User: The target is the Fe(3+) dicitrate transport ATP-binding protein FecE, from a bioreactor metagenome.

Target sequence: MKPETGVVYLGDLDVAHLCQKELARKLGFVAQNGKLDYAFSVEEAVRMGRFAYGGADETDHAEHAMRVCDIWDLKHKLVTELSGGEMQRVLLARALCQNGTLLLLDEPVNHLDVRHQRAMMELLSQLVLQGYTVVCVLHDLLLVQVYSQIALVLKKGEVVSYGPTQEVFNAGLLEDVYHIKAHQVYDPTLGRSLWMPTWKETHENL

Starting minibinder: SRRERRRRIIERFDENREEFNRLVSIISSEDSDEEEKREARRELLFRVAFILYESDDDDDDPDLVAVLLV

Modelled complex:
């Protein structure tokens, strides 16, 4: 006998799967070490974000994404010809085409030089100011302190700490997690202090 | 008020601590193969994203949430 209500109650697992599918349509995801191995142009690769969202390109999304990510001038270049930094920006632009306000980036600055790391984090910071929520996997404790509002700290085998970033970071955390002594340095451009590694011991007891 | 979304997110992190620990154990394990680690990593990140999605509020402050892997 068919259910006459037309309602199918899903178990906890089934509801979780539906929520995850629904979430995947609303978030932009940039995977760790993402590559595009096909001979697509940058523009073609970015426009694929509209297909993952399930709709035809409504014209301005891909151009806007490429301009925001500073790759518009690369749009005719093949993705196989890109540097690692250029590739990361293409993958971000593709994720922006998905028309969600939630971005999930898995190590977006890994293997980039410091100039490109700063440029990527500044770009993500601008997106946050525009109303995006960004989840970003990072390894650099300074980038976390400079750019994040909430931190989740994972050490081998467990979650160590989470909360507002300025509450999470203290001398005890850095000693426990990184096995370094640390001190605070005031940054006038940020208007606050950052925890920095202490490179040398004091000479007073040596 | 404006910081209530962050409090809700942190509360949801608290509720998920055991599952996060399970996933991090897989990610960190020398006994897990690379596909298992990638799947656990993906699941961890989706659970974080789901918490943020559930906690969304029209008048919330924008946030960058960092997942710091050591």
């Amino acid at each position: 006998m068919k259910p006459e209500t037309g309602v199918v109650y899903l178990g906890d697992l089934d509801v979780a799967h539906l929520c995850q599918k629904e979430l995947a349509r609303k978030l932009g995801f940039v995977a760790q070490n993402g590559k595009l191995d096909y001979a697509f142009s940058v523009e073609e690769a970015v426009r694929m974000g509209r297909f993952a969202y399930g709709g035809a390109d409504e014209t301005d999304h891909a151009e806007h994404a490429m301009r925001v990510c500073d790759i518009w001038d690369l749009k005719h270049k093949l993705v196989t010809e890109l540097s690692g930094g250029e590739m990361q920006r293409v993958l971000l632009a593709r994720a922006l085409c998905q028309n969600g306000t939630l971005l999930l980036l898995d190590e977006p600055v890994n293997h980039l030089d410091v100039r490109h790391q700063r440029a990527m984090m500044e770009l993500l910071s601008q997106l946050v100011l525009q109303g995006y929520t960004v989840v970003c996997v990072l390894h650099d404790l300074l980038l976390v302190q400079v750019y994040s509002q909430i931190a989740l700290v994972l050490k081998k085998g467990e979650v160590v700490s989470y909360g507002p970033t300025q509450e999470v970071f203290n001398a005890g955390l850095l000693e426990d997690v990184y096995h370094i002594k640390a001190h605070q340095v005031y940054d006038p451009t940020l208007g606050r202090s950052l925890w920095m590694p202490t490179w040398k011991e004091t000479h007073e007891n040596l | 008020s404006r910081r209530e979304r962050r409090r809700r997110i942190i509360e949801r992190f608290d509720e998920n601590r055991e599952e996060f620990n399970r996933l991090v154990s897989i990610i960190s394990s020398e006994d897990s193969d690379e596909e298992e680690k990638r799947e656990a990593r993906r699941e961890l990140l989706f659970r974080v994203a789901f918490i943020l999605y559930e906690s969304d509020d029209d008048d919330d402050d924008p946030d960058l949430v960092a997942v710091l892997l050591v």

All structures and binding outcomes here are predictions, with no measurements behind them.

What does F13I do in the first round?

Model: F13, in the binder's first helix, rests against target Y162. The edit is computed to be unfavorable. Isoleucine only grazes target L152 and Y162, probably because it lacks the ring's reach. The starting design remains the parent sequence.

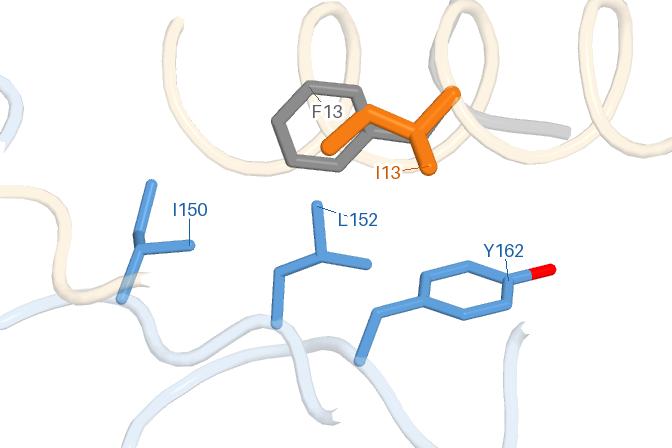
F13I beside target I150, L152 and Y162, with the old side chain gray, the new one orange and target residues blue. Each close-up shows one of several predicted models, with close polar atoms joined by dashes; the text follows the consensus of the predictions, so the two can differ.

User: What about V67I?

Model: V67, in the binder's strand, forms backbone hydrogen bonds with target C136 and L138 and touches V137 and L154. The edit is favored by the calculation and joins the parent sequence. Isoleucine keeps those contacts and adds target V135, suggesting that its extra carbon fills spare hydrophobic space.

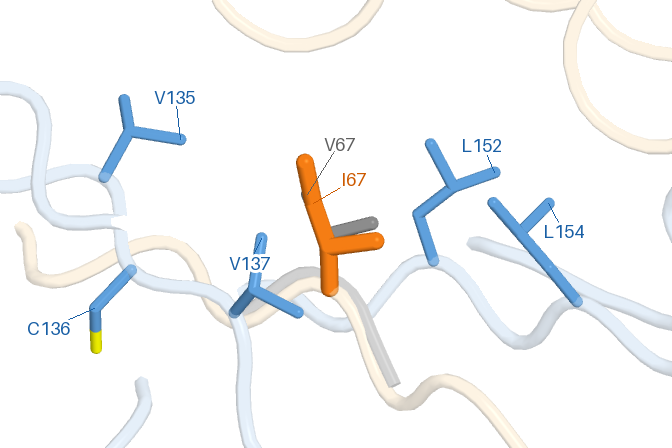
V67I among target V135, C136, V137, L152 and L154.

User: How does D63L+L68I fare?

Model: Both sit in the binder's strand. D63 pairs with the target V134 backbone and touches Q149, while L68 contacts target H139, V144, V153 and F169. The pair is computed to be favorable and is carried forward. L63 now lies against target T133 and I150, I68 gives up target H139, and both keep their backbone bonds. Replacing a charge beside nonpolar I150 may help, but neither edit is tested alone.

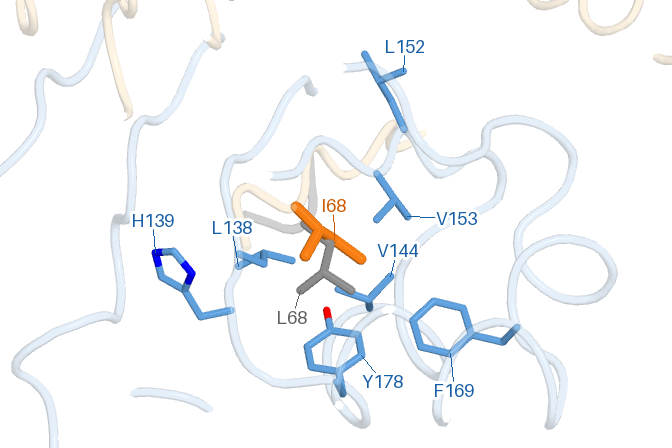
L68I near target H139, V144, V153 and F169.

User: And I10L+L64F?

Model: I10, in the first helix, touches target Y162, G163 and P164. L64, in the strand, touches target V134 and S148 and hydrogen-bonds to Q149. The calculation finds this round roughly neutral, so the parent sequence stays. L10 loses target P164, while F64 reaches further, to target M121, L124, V128 and Y147 among others. Contacts lost by binder R6 and R17 may offset that gain.

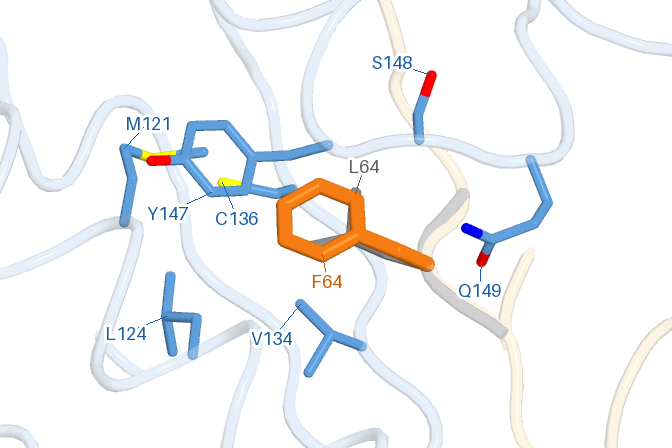
L64F with target M121, L124, V134 and Y147.

User: What happens with D14V+V24Y+L63W?

Model: In the first helix, D14 hydrogen-bonds to target Y162 and V24 meets target L154 and G157. L63 touches target T133 and I150. This set is strongly disfavored by the calculation. The binder shifts, V14 has no stable partner, Y24 meets target K156, and W63 meets target Q149. The lost hydrogen bond and the added bulk could both contribute.

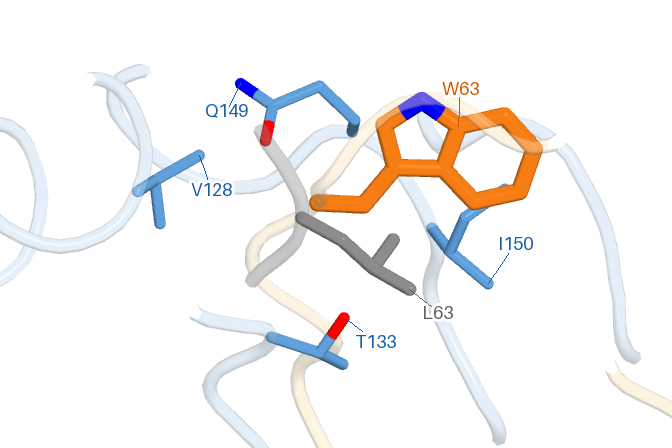
L63W beside target V128, T133, Q149 and I150.

User: What does F13S+F20N do?

Model: Both first-helix rings touch target L152 in the parent sequence, with F13 also on target Y162 and F20 on target V159. The pair is computed to be highly unfavorable. The binder sits differently, with S13 lacking a lasting contact and N20 just brushing target V7 and L102. Small polar side chains probably cannot hold the helix on that hydrophobic patch.

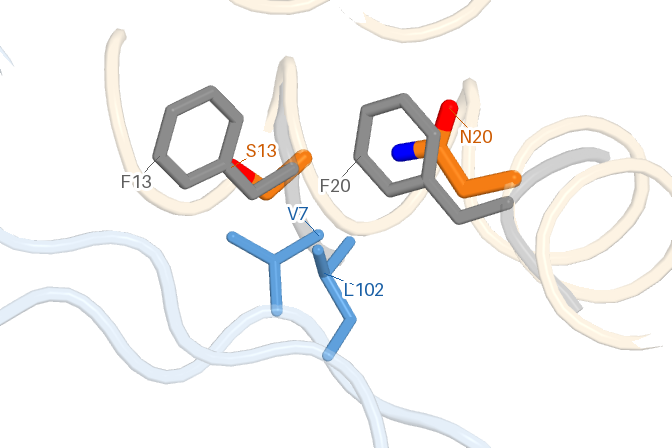
F13S+F20N with target V7 and L102, the old binder overlaid on the new pose.

User: And A66V?

Model: A66, in the strand, touches target V144 and pairs with the I150 and L152 backbones. The edit is computed to be about neutral and is not kept. Valine adds target L138 and S148, but binder I67 loses target V137 and binder R17 loses a hydrogen bond, so the changes may cancel.

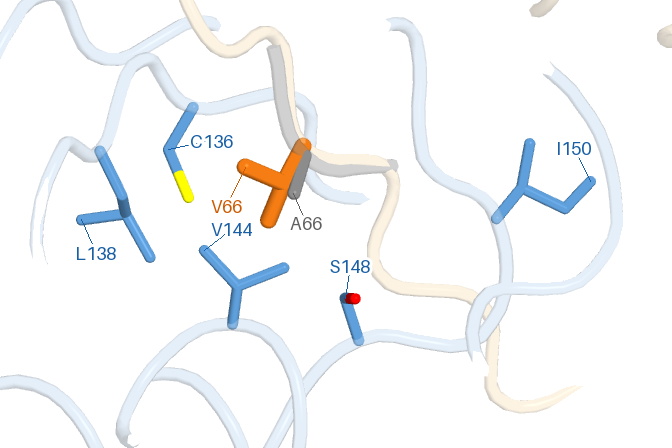
A66V among target L138, V144, S148 and I150.

User: How about I10V+F20V+L64E?

Model: I10 covers target Y162 through P164, F20 touches target L152 and V159, and L64 touches target V134 and S148. The calculation strongly disfavors the combination. V10 loses target P164 and V20 loses target L152. E64 keeps its backbone bonds but brings a charge against target V134 and Y147. Thinner packing and a partly buried charge are both plausible costs.

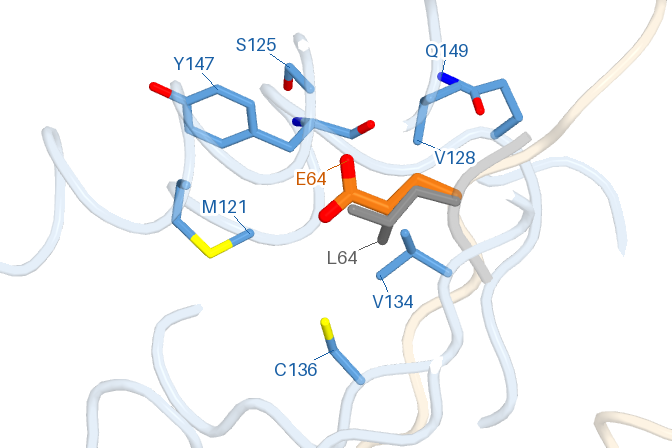
L64E near target M121, V128, V134 and Y147.

User: What comes of I10L+V24A+F50R?

Model: I10 again covers target Y162 through P164, and V24 meets target L154 and G157. F50, in the second helix, touches target V15, C19 and L23. This round is favored by the calculation, and all three edits enter the parent sequence. L10 loses target P164, A24 keeps both partners, and R50 keeps only target L23, while binder L45 gains target V135. These contacts do not readily explain the improvement, and no single edit can take the credit.

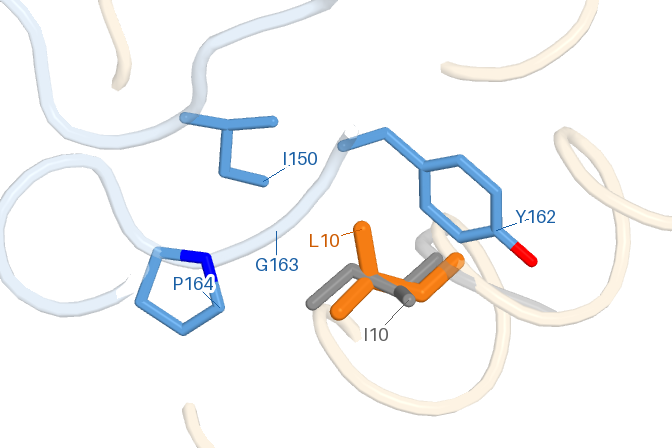
I10L beside target I150, Y162, G163 and P164.

User: What about F46K?

Model: F46, in the second helix, lies against target L23 and L27. The edit is computed to be unfavorable. Lysine touches target L13 instead, and binder R6 and L63 both lose target I150. The leucine patch probably suits a ring better than a charged side chain.

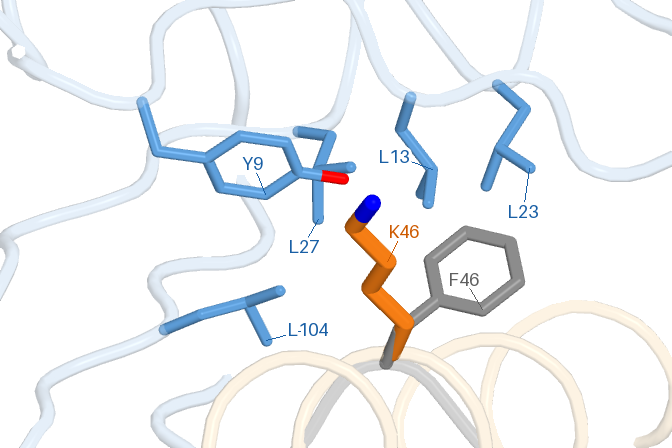
F46K with target L13, L23, L27 and L104.

User: And L64I?

Model: L64 touches target V134 and S148, with backbone bonds to Q149. The swap is strongly disfavored by the calculation. Isoleucine keeps all of these and adds target L124, V128 and Y147, though binder L52 loses target T133. The contacts leave so large a penalty unexplained.

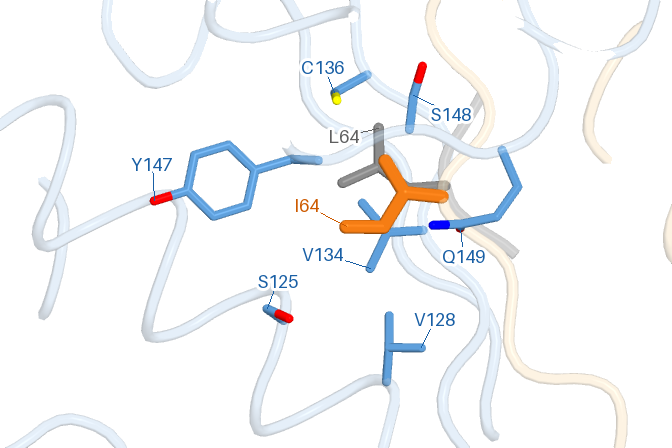
L64I among target V128, V134, Y147 and S148.

User: How does F13Y+R38A fare?

Model: F13 now touches target I150 and Y162, while R38, in the second helix, has no consistent target partner. Together the edits are computed to be very unfavorable. The binder docks differently, with Y13 on target Y9 and L104 and A38 still unengaged. The added hydroxyl may fit the original site poorly, though an effect of R38A cannot be excluded.

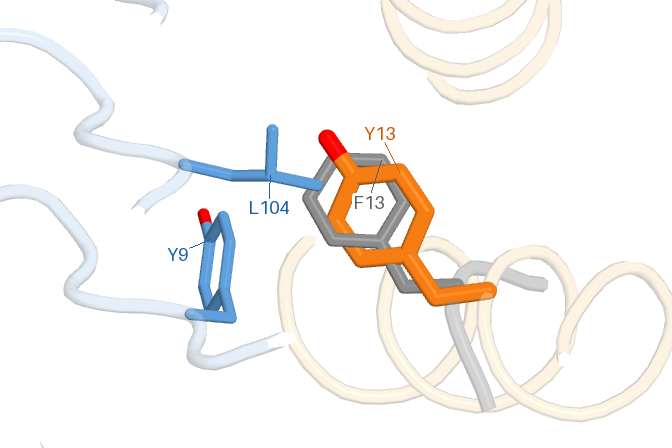
F13Y with target Y9 and L104, the old binder overlaid on the new pose.

User: What does Y53V+V65R do?

Model: Y53, in the second helix, contacts target L23, K26 and L102. V65, in the strand, pairs with target V134 and C136 and touches I150. The calculation heavily disfavors this pair. V53 moves to target L10 and V15, and R65 retains only its backbone bond to target V134. A long, charged side chain may disrupt the strand pairing, and losing the ring may add to the cost.

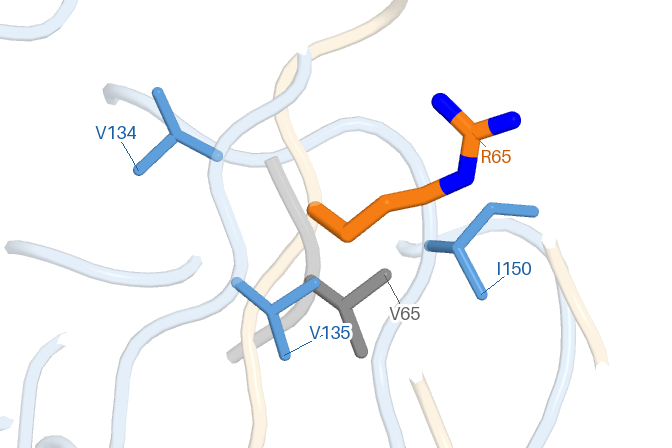
V65R beside target V134, V135 and I150.

User: What about F20Y+L45F+A66P?

Model: F20 touches target L152 and V159, and second-helix L45 touches target L104, D106, V135 and V137. A66 pairs with target I150 and L152. The set is computed to be strongly unfavorable. No reliable binding arrangement emerges, so new contacts cannot be assigned. Proline lacks the amide hydrogen used in strand pairing, making it a suspect, but either larger side chain could also interfere.

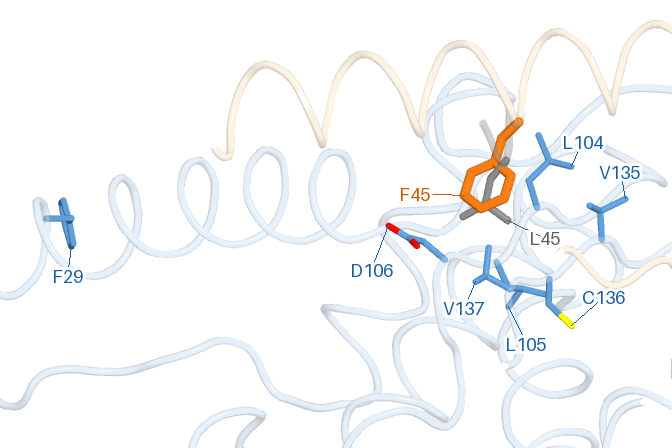
L45F with target L104, D106, V135 and V137.

User: And S28T+V48A+L64M?

Model: S28, in the first helix, touches target K156 and hydrogen-bonds to the G157 backbone. V48, in the second, rests on target V135, and L64 meets target V134 and S148. This round is disfavored by the calculation. T28 keeps its bond but loses target K156, and A48 scarcely reaches target V135. M64 adds target M121, L124, V128 and Y147, which apparently fails to make up for thinner helix packing, including losses at binder F13 and F20.

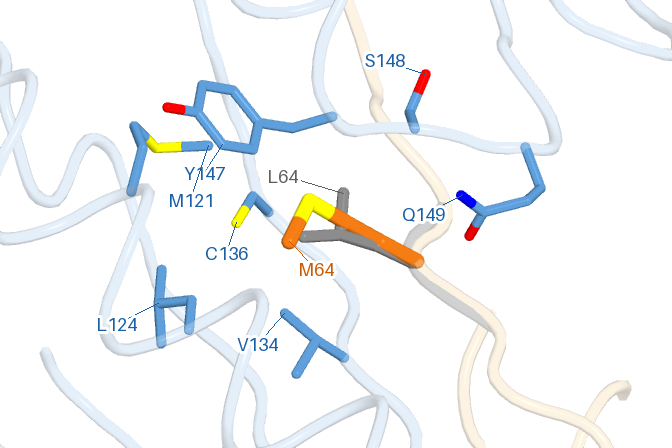
L64M near target M121, L124, V134 and Y147.

User: Which design is best overall, and what does this target want from a binder?

Model: The best carries I10L+V24A+F50R+D63L+V67I+L68I. It is strongly favored over the start by the calculation, and its interface is predicted with confidence.

Final sequence: SRRERRRRILERFDENREEFNRLASIISSEDSDEEEKREARRELLFRVARILYESDDDDDDPLLVAIILV

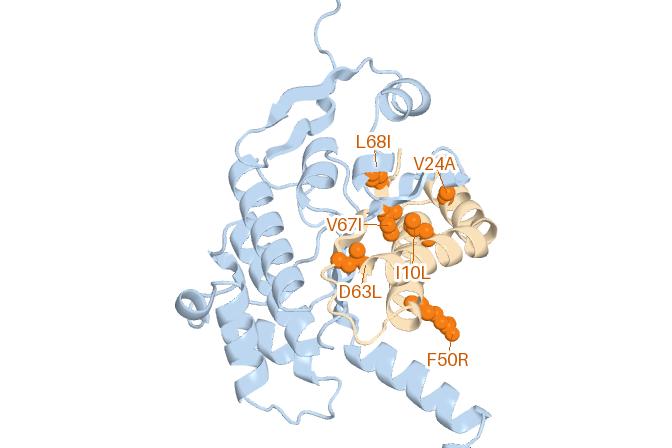
The final complex, with the target pale blue, the binder pale orange and side chains that differ from the start as orange spheres.

The predictions favor a nonpolar binder strand whose backbone pairs with target V134 to L138 on one side and Q149 to L154 on the other. Isoleucine is preferred to valine at binder position 67, L63 and I68 are favored together, and position 66 accepts alanine or valine. Position 64 prefers leucine to isoleucine, and extra contacts there do not by themselves improve predicted binding.

In the binder's helices, the predictions favor keeping F13 against target I150 and Y162, and F46 against target L23 and L27. The best design also keeps hydrophobic packing through F20, L45, V48 and Y53, hydrogen bonds from D14, R17, N21 and S28, and a salt bridge from R41 to target D106, though none of these is tested alone.

The predictions argue against replacing the rings at binder positions 13 and 46. On the weaker evidence of combined edits, they also disfavor shrinking F20 or Y53, charges at 64 or 65, bulky rings at 24 and 63, and proline in the strand.